# Antibody substitutions against a Corynebacterium PemK/MazF family toxin

Target, a type II toxin-antitoxin system PemK/MazF family toxin from Corynebacterium: MSTSLRPGQIVWVNLSPTSGKEQAGYRPAVVISGPTYLEVVTDLAVVVPVTRTGQGWENHVKLAALESWAMTEQVRTIARSRITRISGTVTPEELRSIRRWVIDLIDEPPTR

Starting antibody Fv: VH: EVKLVESEGGLVQPGSSMKFSCTASGFTVGTKEMAWVRQVPGKGLEWVANILANSDNADYLDSLKSRFIISRDNAKNILYLQMSSLKSEDTATYYCARPSLSRQAYYWGQGTTLTVSS VL: DIVMTQSQKFMSTSVGDRVSVTCKASQNIGDGVAWYQQKPGQSPKALIYSASSRHSGVPDRFTGSGSGTDFTLTINNVQSEDLAYFCQQFYTNGHTFGGGTKLEIK

Predicted structure:
């Protein structure tokens, strides 16, 4: 699927089998890479997988659909050829929250 | 709970226009992918159109895209299907539907019947 | 433009039987398939999503299987209200349906 991607889009992807607690299988994910990344790195996108199973983790960002959460700890880069469809976009507030959690899990700013 | 209620159907003549509405409750229609599906009596289901979550982007069955328009009013929580240049083959029960984001299945309304006949 | 084919439009069966309804996709769609039940005068009701996962509240006598192009809905202990079954693909944005399979219960 050749697509013009935008940040915040909900895409459906086949995630390769992985080990441990990494998410795998055919499932929705949220595009979080910025517009410059998407323009320049045309074969890739950075995404956060979505689950229907709430686990109560603070970094699982609830989407407007009350049955699903973006698992920010499972951020990953995918090939765009894995995207089979787009089902919509998250709200700007949801995207901001997802990105904030990803950043904080990787490089938390000093509080002092 | 999710509920979808289509407006009354009708009998119209070929060449007419008609607009169905679908009132949603239990969720915000603007935040979800929404769809219309039709079924000719005694036959299978035919996907007609969808509109994407938090977006005005829409897709249509190729044969219908010149005559049918899907839209919604997020303030009223209503999904619409505008149908123009109606033909006898458009006679069907029309369902308002919501695809599940995570479960790849539709939630369905009760359906409303359009009859296009002289 | 994925075509979903249910080759048997009618199947005769009896209460208590085990029946398999098949659906074939025109291309590999992974597990992107749903199954629905429809009773006369009613809208479709979701049974199975992602080829094999049961929707909430669906009895375990309904089992989905398959991947790629060949998919099966197995109905154990057929009951008198089991009527029509449709498959649907979710692999592309046009979510096309199979033609349906109607059970004729004796």

The site spans target strands carrying Trp12, Tyr26 and Thr84 through Ser87, a helix carrying Ala65, and loops carrying Arg52 and Thr89. Numbering runs sequentially along each chain shown, rather than by an antibody scheme. All structures and outcomes here are computed, not measured in the lab.

## Heavy-chain L52K, light-chain F90Y

Problem: Is this candidate worth pursuing for binding?

Solution: No, it is predicted to bind worse than the start. Heavy-chain Leu52 in CDR-H2 originally rests against target Ser87, and light-chain Phe90 in CDR-L3 makes a backbone hydrogen bond to target Arg85. The candidate has no reliable pose, so neither the added charge nor the hydroxyl can be singled out.

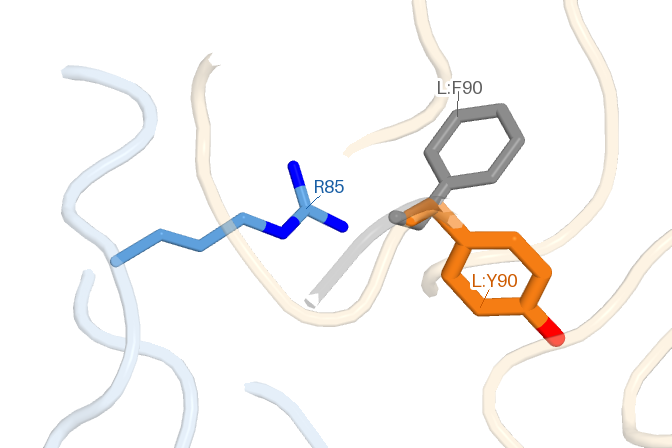
Light-chain F90Y overlaid on the earlier pose near target Arg85, with the old side chain gray, the new one orange and target residues blue. In every panel, a dashed line is a polar contact in that particular model; the discussion ignores those that don't recur across predictions.

## Heavy-chain L52I, A53N

Problem: Does this pair cost any binding?

Solution: Yes, predicted binding falls. Ala53 normally pairs its backbone with target Ser87 and Thr89. A larger residue here, beside a beta-branched isoleucine, might disturb that pairing, but the new pose is too uncertain to tell.

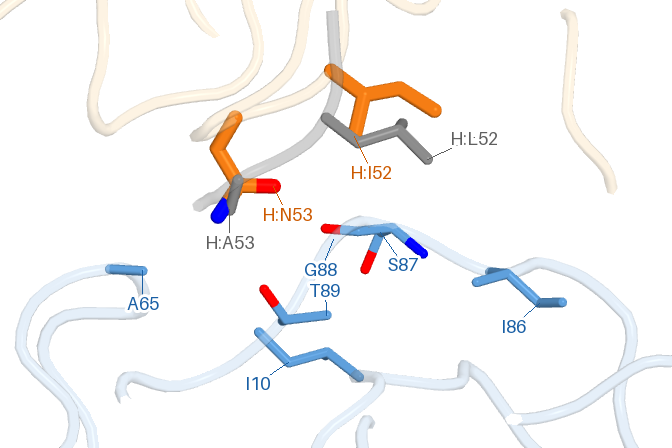
Heavy-chain L52I and A53N near target Ile86 through Thr89.

## Heavy-chain N54P, light-chain N93L

Problem: Plainly, do these substitutions help or harm?

Solution: They harm predicted binding. Heavy-chain Asn54 hydrogen-bonds to the backbone of target Thr89, and light-chain Asn93 to that of target Ile86. No dependable pose emerges, but neither proline nor leucine has a side chain able to replace those bonds.

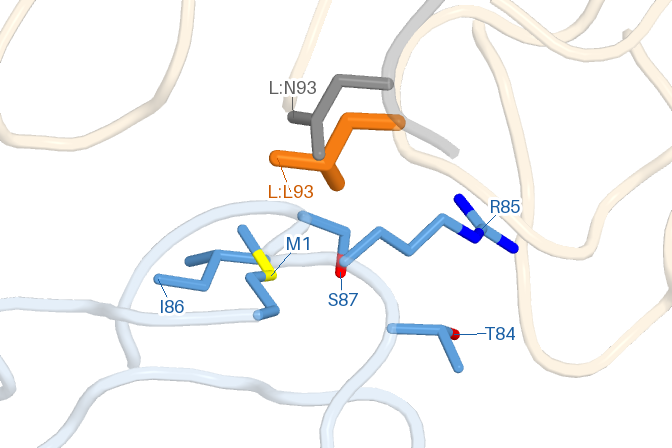
Light-chain N93L overlaid on the earlier pose near target Arg85 and Ile86.

## Heavy-chain N57I, light-chain N93A

Problem: Should this candidate be prioritized?

Solution: No, modelled binding drops. Heavy-chain Asn57 only grazes target Arg6, while light-chain Ala93 lacks the amide that bonds to target Ile86. That loss is a plausible cause, though the docking is unresolved.

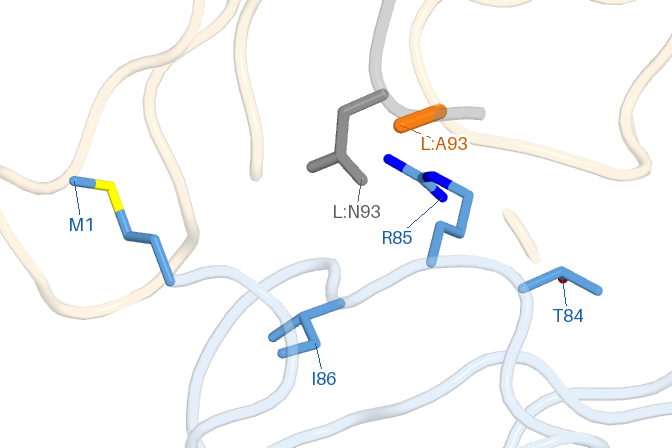
Light-chain N93A near target Arg85 and Ile86.

## Heavy-chain N54D, L101E, light-chain T92L

Problem: Would these tighten or loosen the grip?

Solution: Loosen it, by prediction, leaving no trustworthy pose. Heavy-chain Asp54 lacks the donor group Asn54 offers the target's Thr89 backbone, and L101E in CDR-H3 puts charge where leucine meets target Trp12. Either could hurt. Light-chain Thr92 has only marginal contact with target Thr84 and Arg85 to lose.

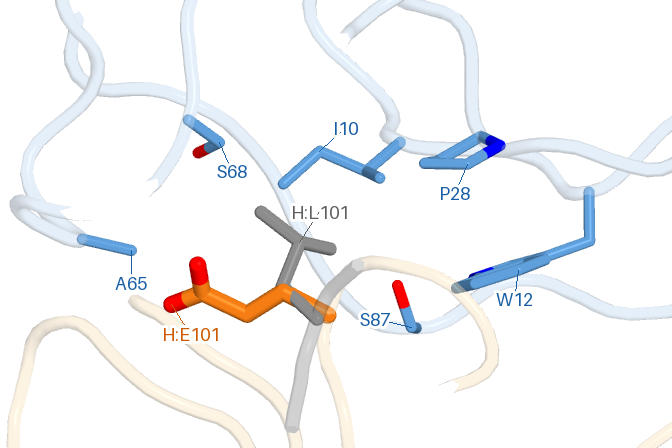
Heavy-chain L101E overlaid on the earlier pose near target Trp12 and Pro28.

## Light-chain T92G

Problem: Is this substitution worth pursuing?

Solution: Not for binding, which is predicted to stay about the same. Glycine skims target Thr84 and Arg85 as threonine does, and light-chain Asn93 gains contact with Arg85. The threonine side chain seems dispensable, but the start remains the running best.

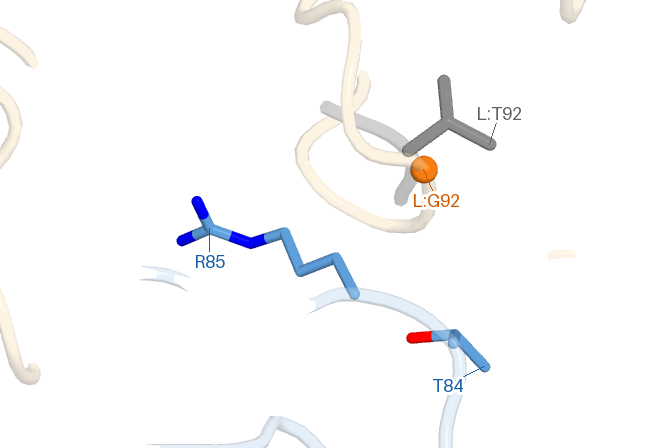
Light-chain T92G beside target Thr84 and Arg85.

## Heavy-chain E33V, light-chain D31Y

Problem: Do these cost anything in binding?

Solution: Yes, computed binding declines. Valine cannot keep the salt bridge from heavy-chain Glu33 in CDR-H1 to target Arg85. Light-chain Asp31 in CDR-L1 merely brushes target Tyr26, and without a credible pose the tyrosine's effect is unknown.

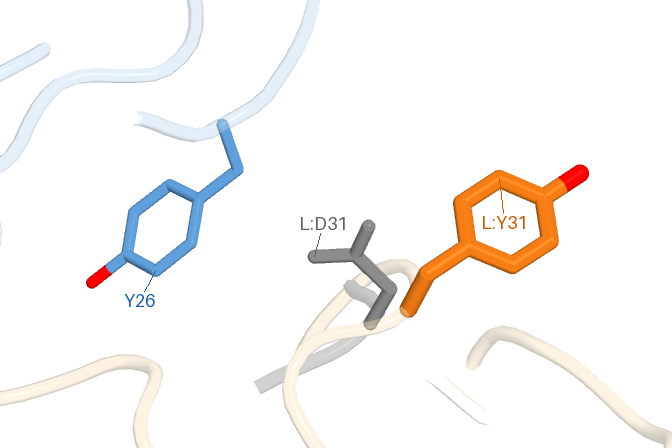
Light-chain D31Y overlaid on the earlier pose near target Tyr26.

## Heavy-chain A53F, light-chain G32L

Problem: Does this pair help or harm?

Solution: It harms binding in the prediction. Heavy-chain Ala53 lies against the target backbone at Ser87 and Thr89, and light-chain Gly32 just reaches target Tyr26. Both gain bulk, so crowding is possible, though no firm pose confirms it.

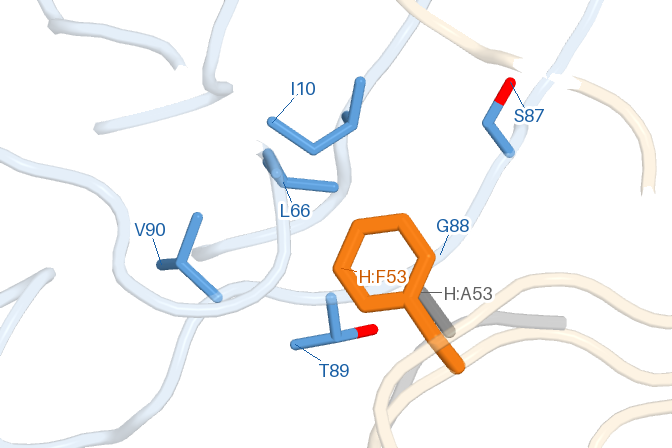
Heavy-chain A53F near target Ser87 through Val90.

## Heavy-chain L52K, Q104K

Problem: Does this candidate deserve priority?

Solution: No, weaker binding is expected. Lysines replace Leu52 against target Ser87 and Gln104 against target Trp12. Positive charge may suit a site bearing Arg52 and Arg85 poorly, but the candidate cannot be placed with confidence.

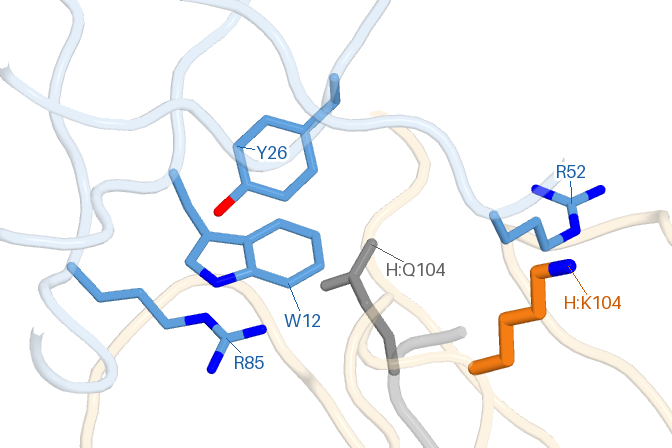
Heavy-chain Q104K overlaid on the earlier pose near target Trp12, Arg52 and Arg85.

## Heavy-chain A53N, light-chain Y49H, F90D

Problem: Would the grip tighten or loosen?

Solution: It is predicted to loosen. Heavy-chain Ala53 pairs with the target backbone, light-chain framework Tyr49 hydrogen-bonds to target Arg52, and the light-chain Phe90 backbone bonds to target Arg85. With all of them changed and the pose uncertain, the cause stays open.

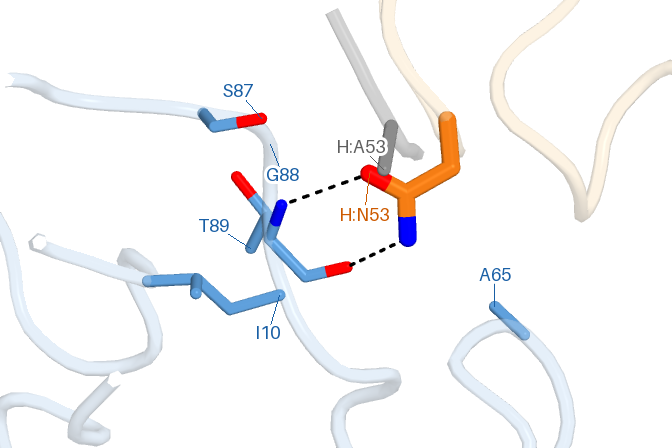
Heavy-chain A53N near target Ser87, Gly88 and Thr89.

## Heavy-chain L52H

Problem: Is this candidate worth taking further?

Solution: Yes, it is predicted to bind far better and becomes the running best. Where leucine meets only target Ser87, histidine lies along Ile86, Ser87 and Gly88 and hydrogen-bonds to the Ile86 backbone. A flat, polar ring seems to suit this strand in a way the lysine and isoleucine tried in combinations may not.

CDR-H3 also shifts. Heavy-chain Leu101 reaches target Pro28, Ser102 trades target Arg52 for a hydrogen bond to Glu67, and Gln104 meets Arg52. Heavy-chain Arg103 leaves Arg52, probably relieving charge repulsion.

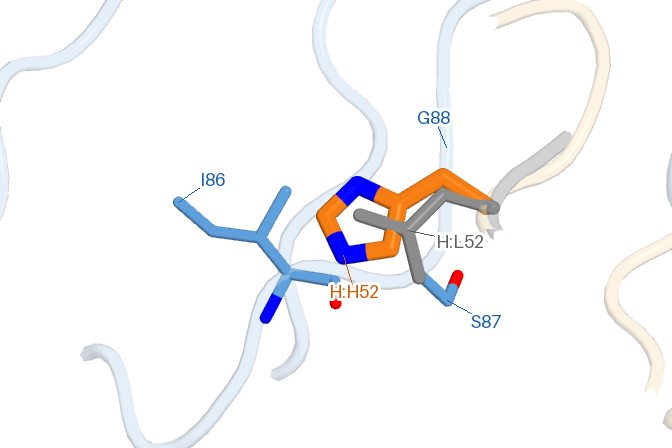
Heavy-chain L52H beside target Ile86, Ser87 and Gly88.

## Heavy-chain L101R, light-chain G32T, N93S

Problem: Is there a binding cost here?

Solution: Yes, a large predicted one, with no settled pose. Arginine plausibly fits badly where heavy-chain Leu101 nestles among hydrophobic target Trp12, Pro28 and Leu66. Light-chain Ser93 may also be too short to bond to target Ile86, and light-chain Thr32 adds bulk near target Tyr26.

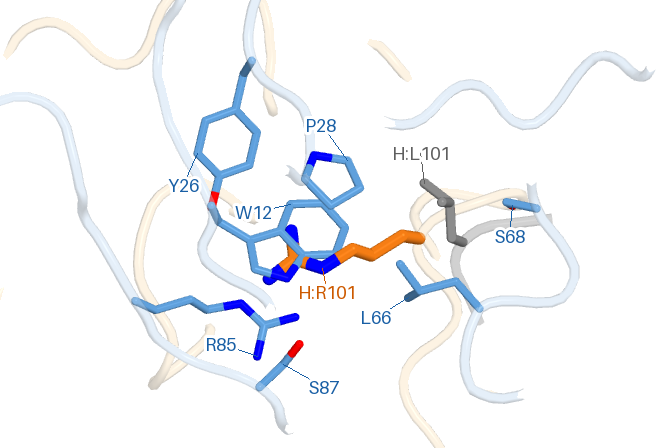
Heavy-chain L101R overlaid on the earlier pose near target Trp12, Pro28 and Leu66.

## Light-chain G30A, T92G

Problem: Put plainly, do these help or harm?

Solution: They harm modelled binding. Ala30 gains contact with target Gly25, Gly92 stays peripheral, and light-chain Phe90 and Tyr91 bond to target Arg85 and Asn14 respectively. However, heavy-chain Leu101, Ser102 and Gln104 lose their respective contacts with target Pro28, Glu67 and Arg52, which may outweigh those gains.

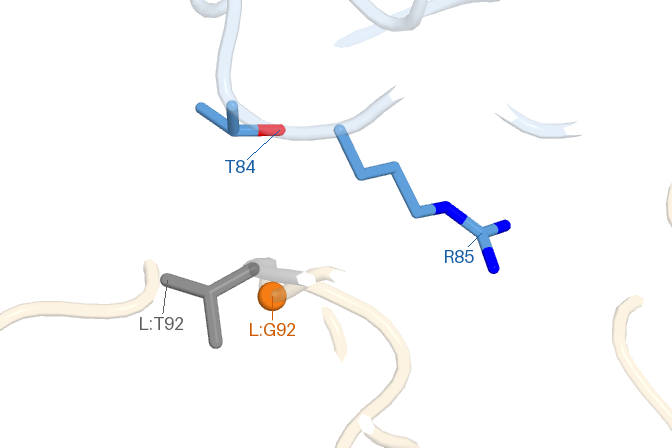
Light-chain T92G beside target Thr84 and Arg85.

## Light-chain T92G, N93Q

Problem: Should this pair be prioritized?

Solution: No, predicted binding falls. Gly92 gains a backbone hydrogen bond to target Arg85, and Gln93 keeps the asparagine's contacts with target Arg85 and Ile86. Yet CDR-H3 again loses its hold on target Pro28, Glu67 and Arg52, suggesting a cost away from the substitutions.

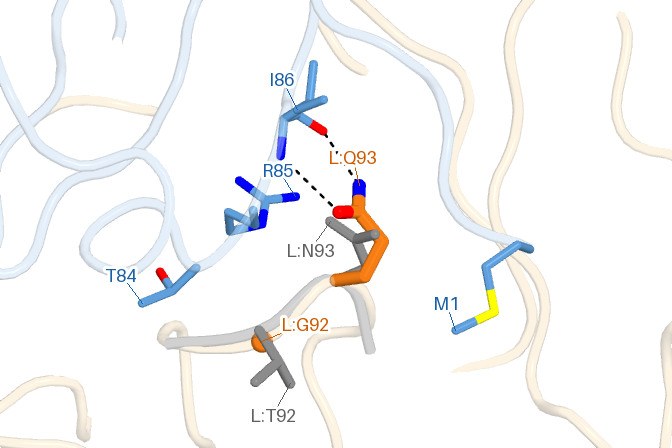
Light-chain T92G and N93Q near target Thr84, Arg85 and Ile86.

## Heavy-chain R103K, light-chain T92G

Problem: Would these tighten the hold or loosen it?

Solution: Loosen it greatly, according to the prediction. Heavy-chain position 103 has no stable target contact before or after, and light-chain position 92 stays marginal, so the effect looks indirect. Light-chain Phe90 gains a backbone bond to target Arg85, but heavy-chain Ser102 releases target Glu67, and heavy-chain Gln104 and light-chain Tyr49 release target Arg52.

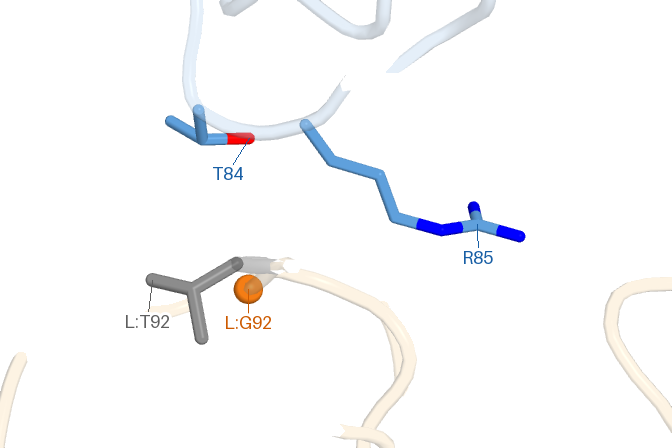
Light-chain T92G beside target Thr84 and Arg85.

## Light-chain G30A, Y49G, N93Q

Problem: Is this combination worth pursuing?

Solution: Yes, it is predicted to bind better and becomes the running best, keeping heavy-chain His52. Gly49 gives up the tyrosine's hydrogen bond to target Arg52, but heavy-chain Gln104 forms one, perhaps using the freed space. Ala30 lightly touches target Asn14 and Tyr26, Gln93 preserves the bond to target Ile86, and light-chain Phe90 gains a backbone bond to target Arg85. No substitution earns the credit alone.

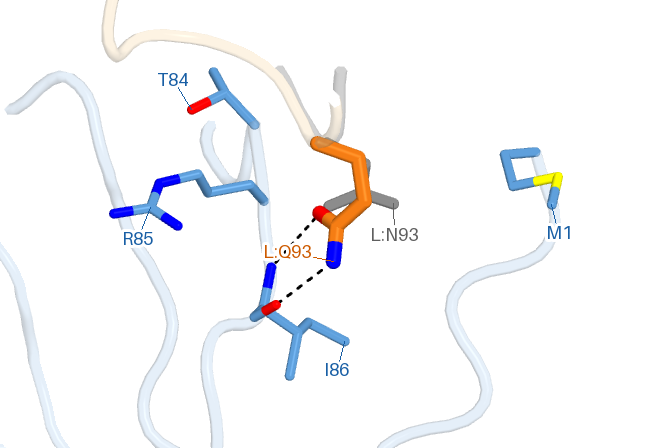
Light-chain N93Q near target Arg85 and Ile86.

## Heavy-chain S55I, light-chain T92G

Problem: Does this pair sacrifice any binding?

Solution: No, predicted binding rises, and both carry into the new running best. Heavy-chain Ile55 settles against target Thr89, which serine hardly reaches, plausibly covering its methyl group. Light-chain Gly92 takes over the backbone bond to target Arg85 from Phe90. The earlier T92G candidates make isoleucine a tempting explanation, but it is never tested alone.

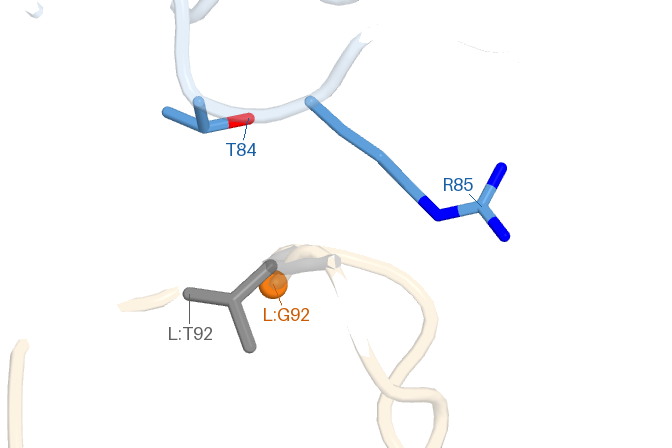
Light-chain T92G beside target Thr84 and Arg85.

## Heavy-chain E33V, S102N

Problem: Do these substitutions help or harm?

Solution: They harm predicted binding severely, and no convincing pose remains. Valine removes the Glu33 salt bridge to target Arg85, while the larger asparagine may disrupt the Ser102 hydrogen bond to target Glu67. Their shares cannot be separated.

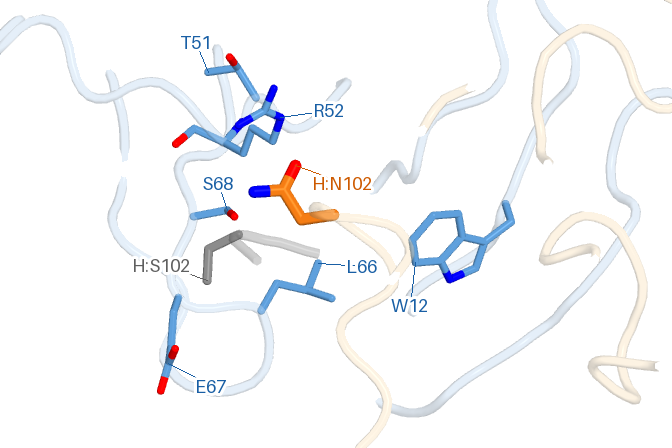
Heavy-chain S102N overlaid on the earlier pose near target Arg52, Leu66 and Glu67.

## The overall best design

The best design carries heavy-chain L52H and S55I with light-chain G30A, Y49G, T92G and N93Q. It is predicted to bind far better than the start, with a confidently modelled interface.

Final sequence: VH: EVKLVESEGGLVQPGSSMKFSCTASGFTVGTKEMAWVRQVPGKGLEWVANIHANIDNADYLDSLKSRFIISRDNAKNILYLQMSSLKSEDTATYYCARPSLSRQAYYWGQGTTLTVSS VL: DIVMTQSQKFMSTSVGDRVSVTCKASQNIADGVAWYQQKPGQSPKALIGSASSRHSGVPDRFTGSGSGTDFTLTINNVQSEDLAYFCQQFYGQGHTFGGGTKLEIK

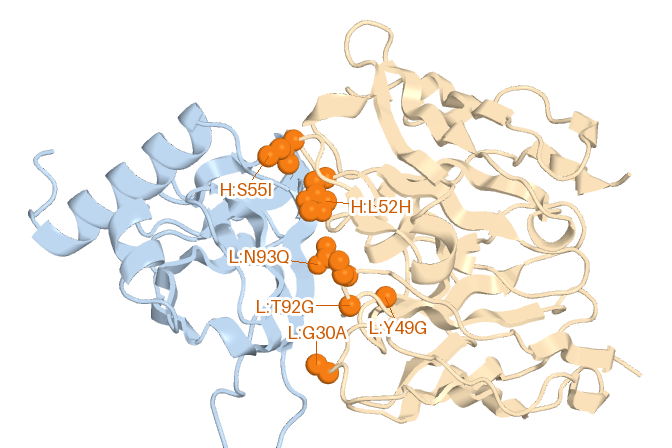
The final complex, with the target pale blue, the binder pale orange and side chains that differ from the start as orange spheres.

## What this target wants from a binder

The predictions favor hydrogen bonds to the target backbone from Thr84 through Thr89. Histidine at heavy-chain 52 has the clearest support, accompanied by small Ala53, the amide of Asn54 and hydrophobic Ile55. The light chain contributes backbone bonds from Tyr91 through Gln93, with an amide side chain at 93 reaching target Ile86.

Around that stretch, the models favor complementary side chains. Target Arg85 pairs with acidic heavy-chain Glu33 and with light-chain His95. Target Glu67 takes salt bridges from heavy-chain Lys32 and Arg98 and a hydrogen bond from Ser102. Hydrophobic heavy-chain Leu101 covers target Trp12, Pro28 and Leu66, while neutral heavy-chain Gln104 bonds to target Arg52.

The predictions argue against charge at heavy-chain 101, bulk at heavy-chain 53, and removing heavy-chain Glu33 or the amides at heavy-chain 54 and light-chain 93, though this evidence comes from combined substitutions. They also disfavor changes that pull CDR-H3 away from target Glu67 and Arg52, even when new bonds form elsewhere.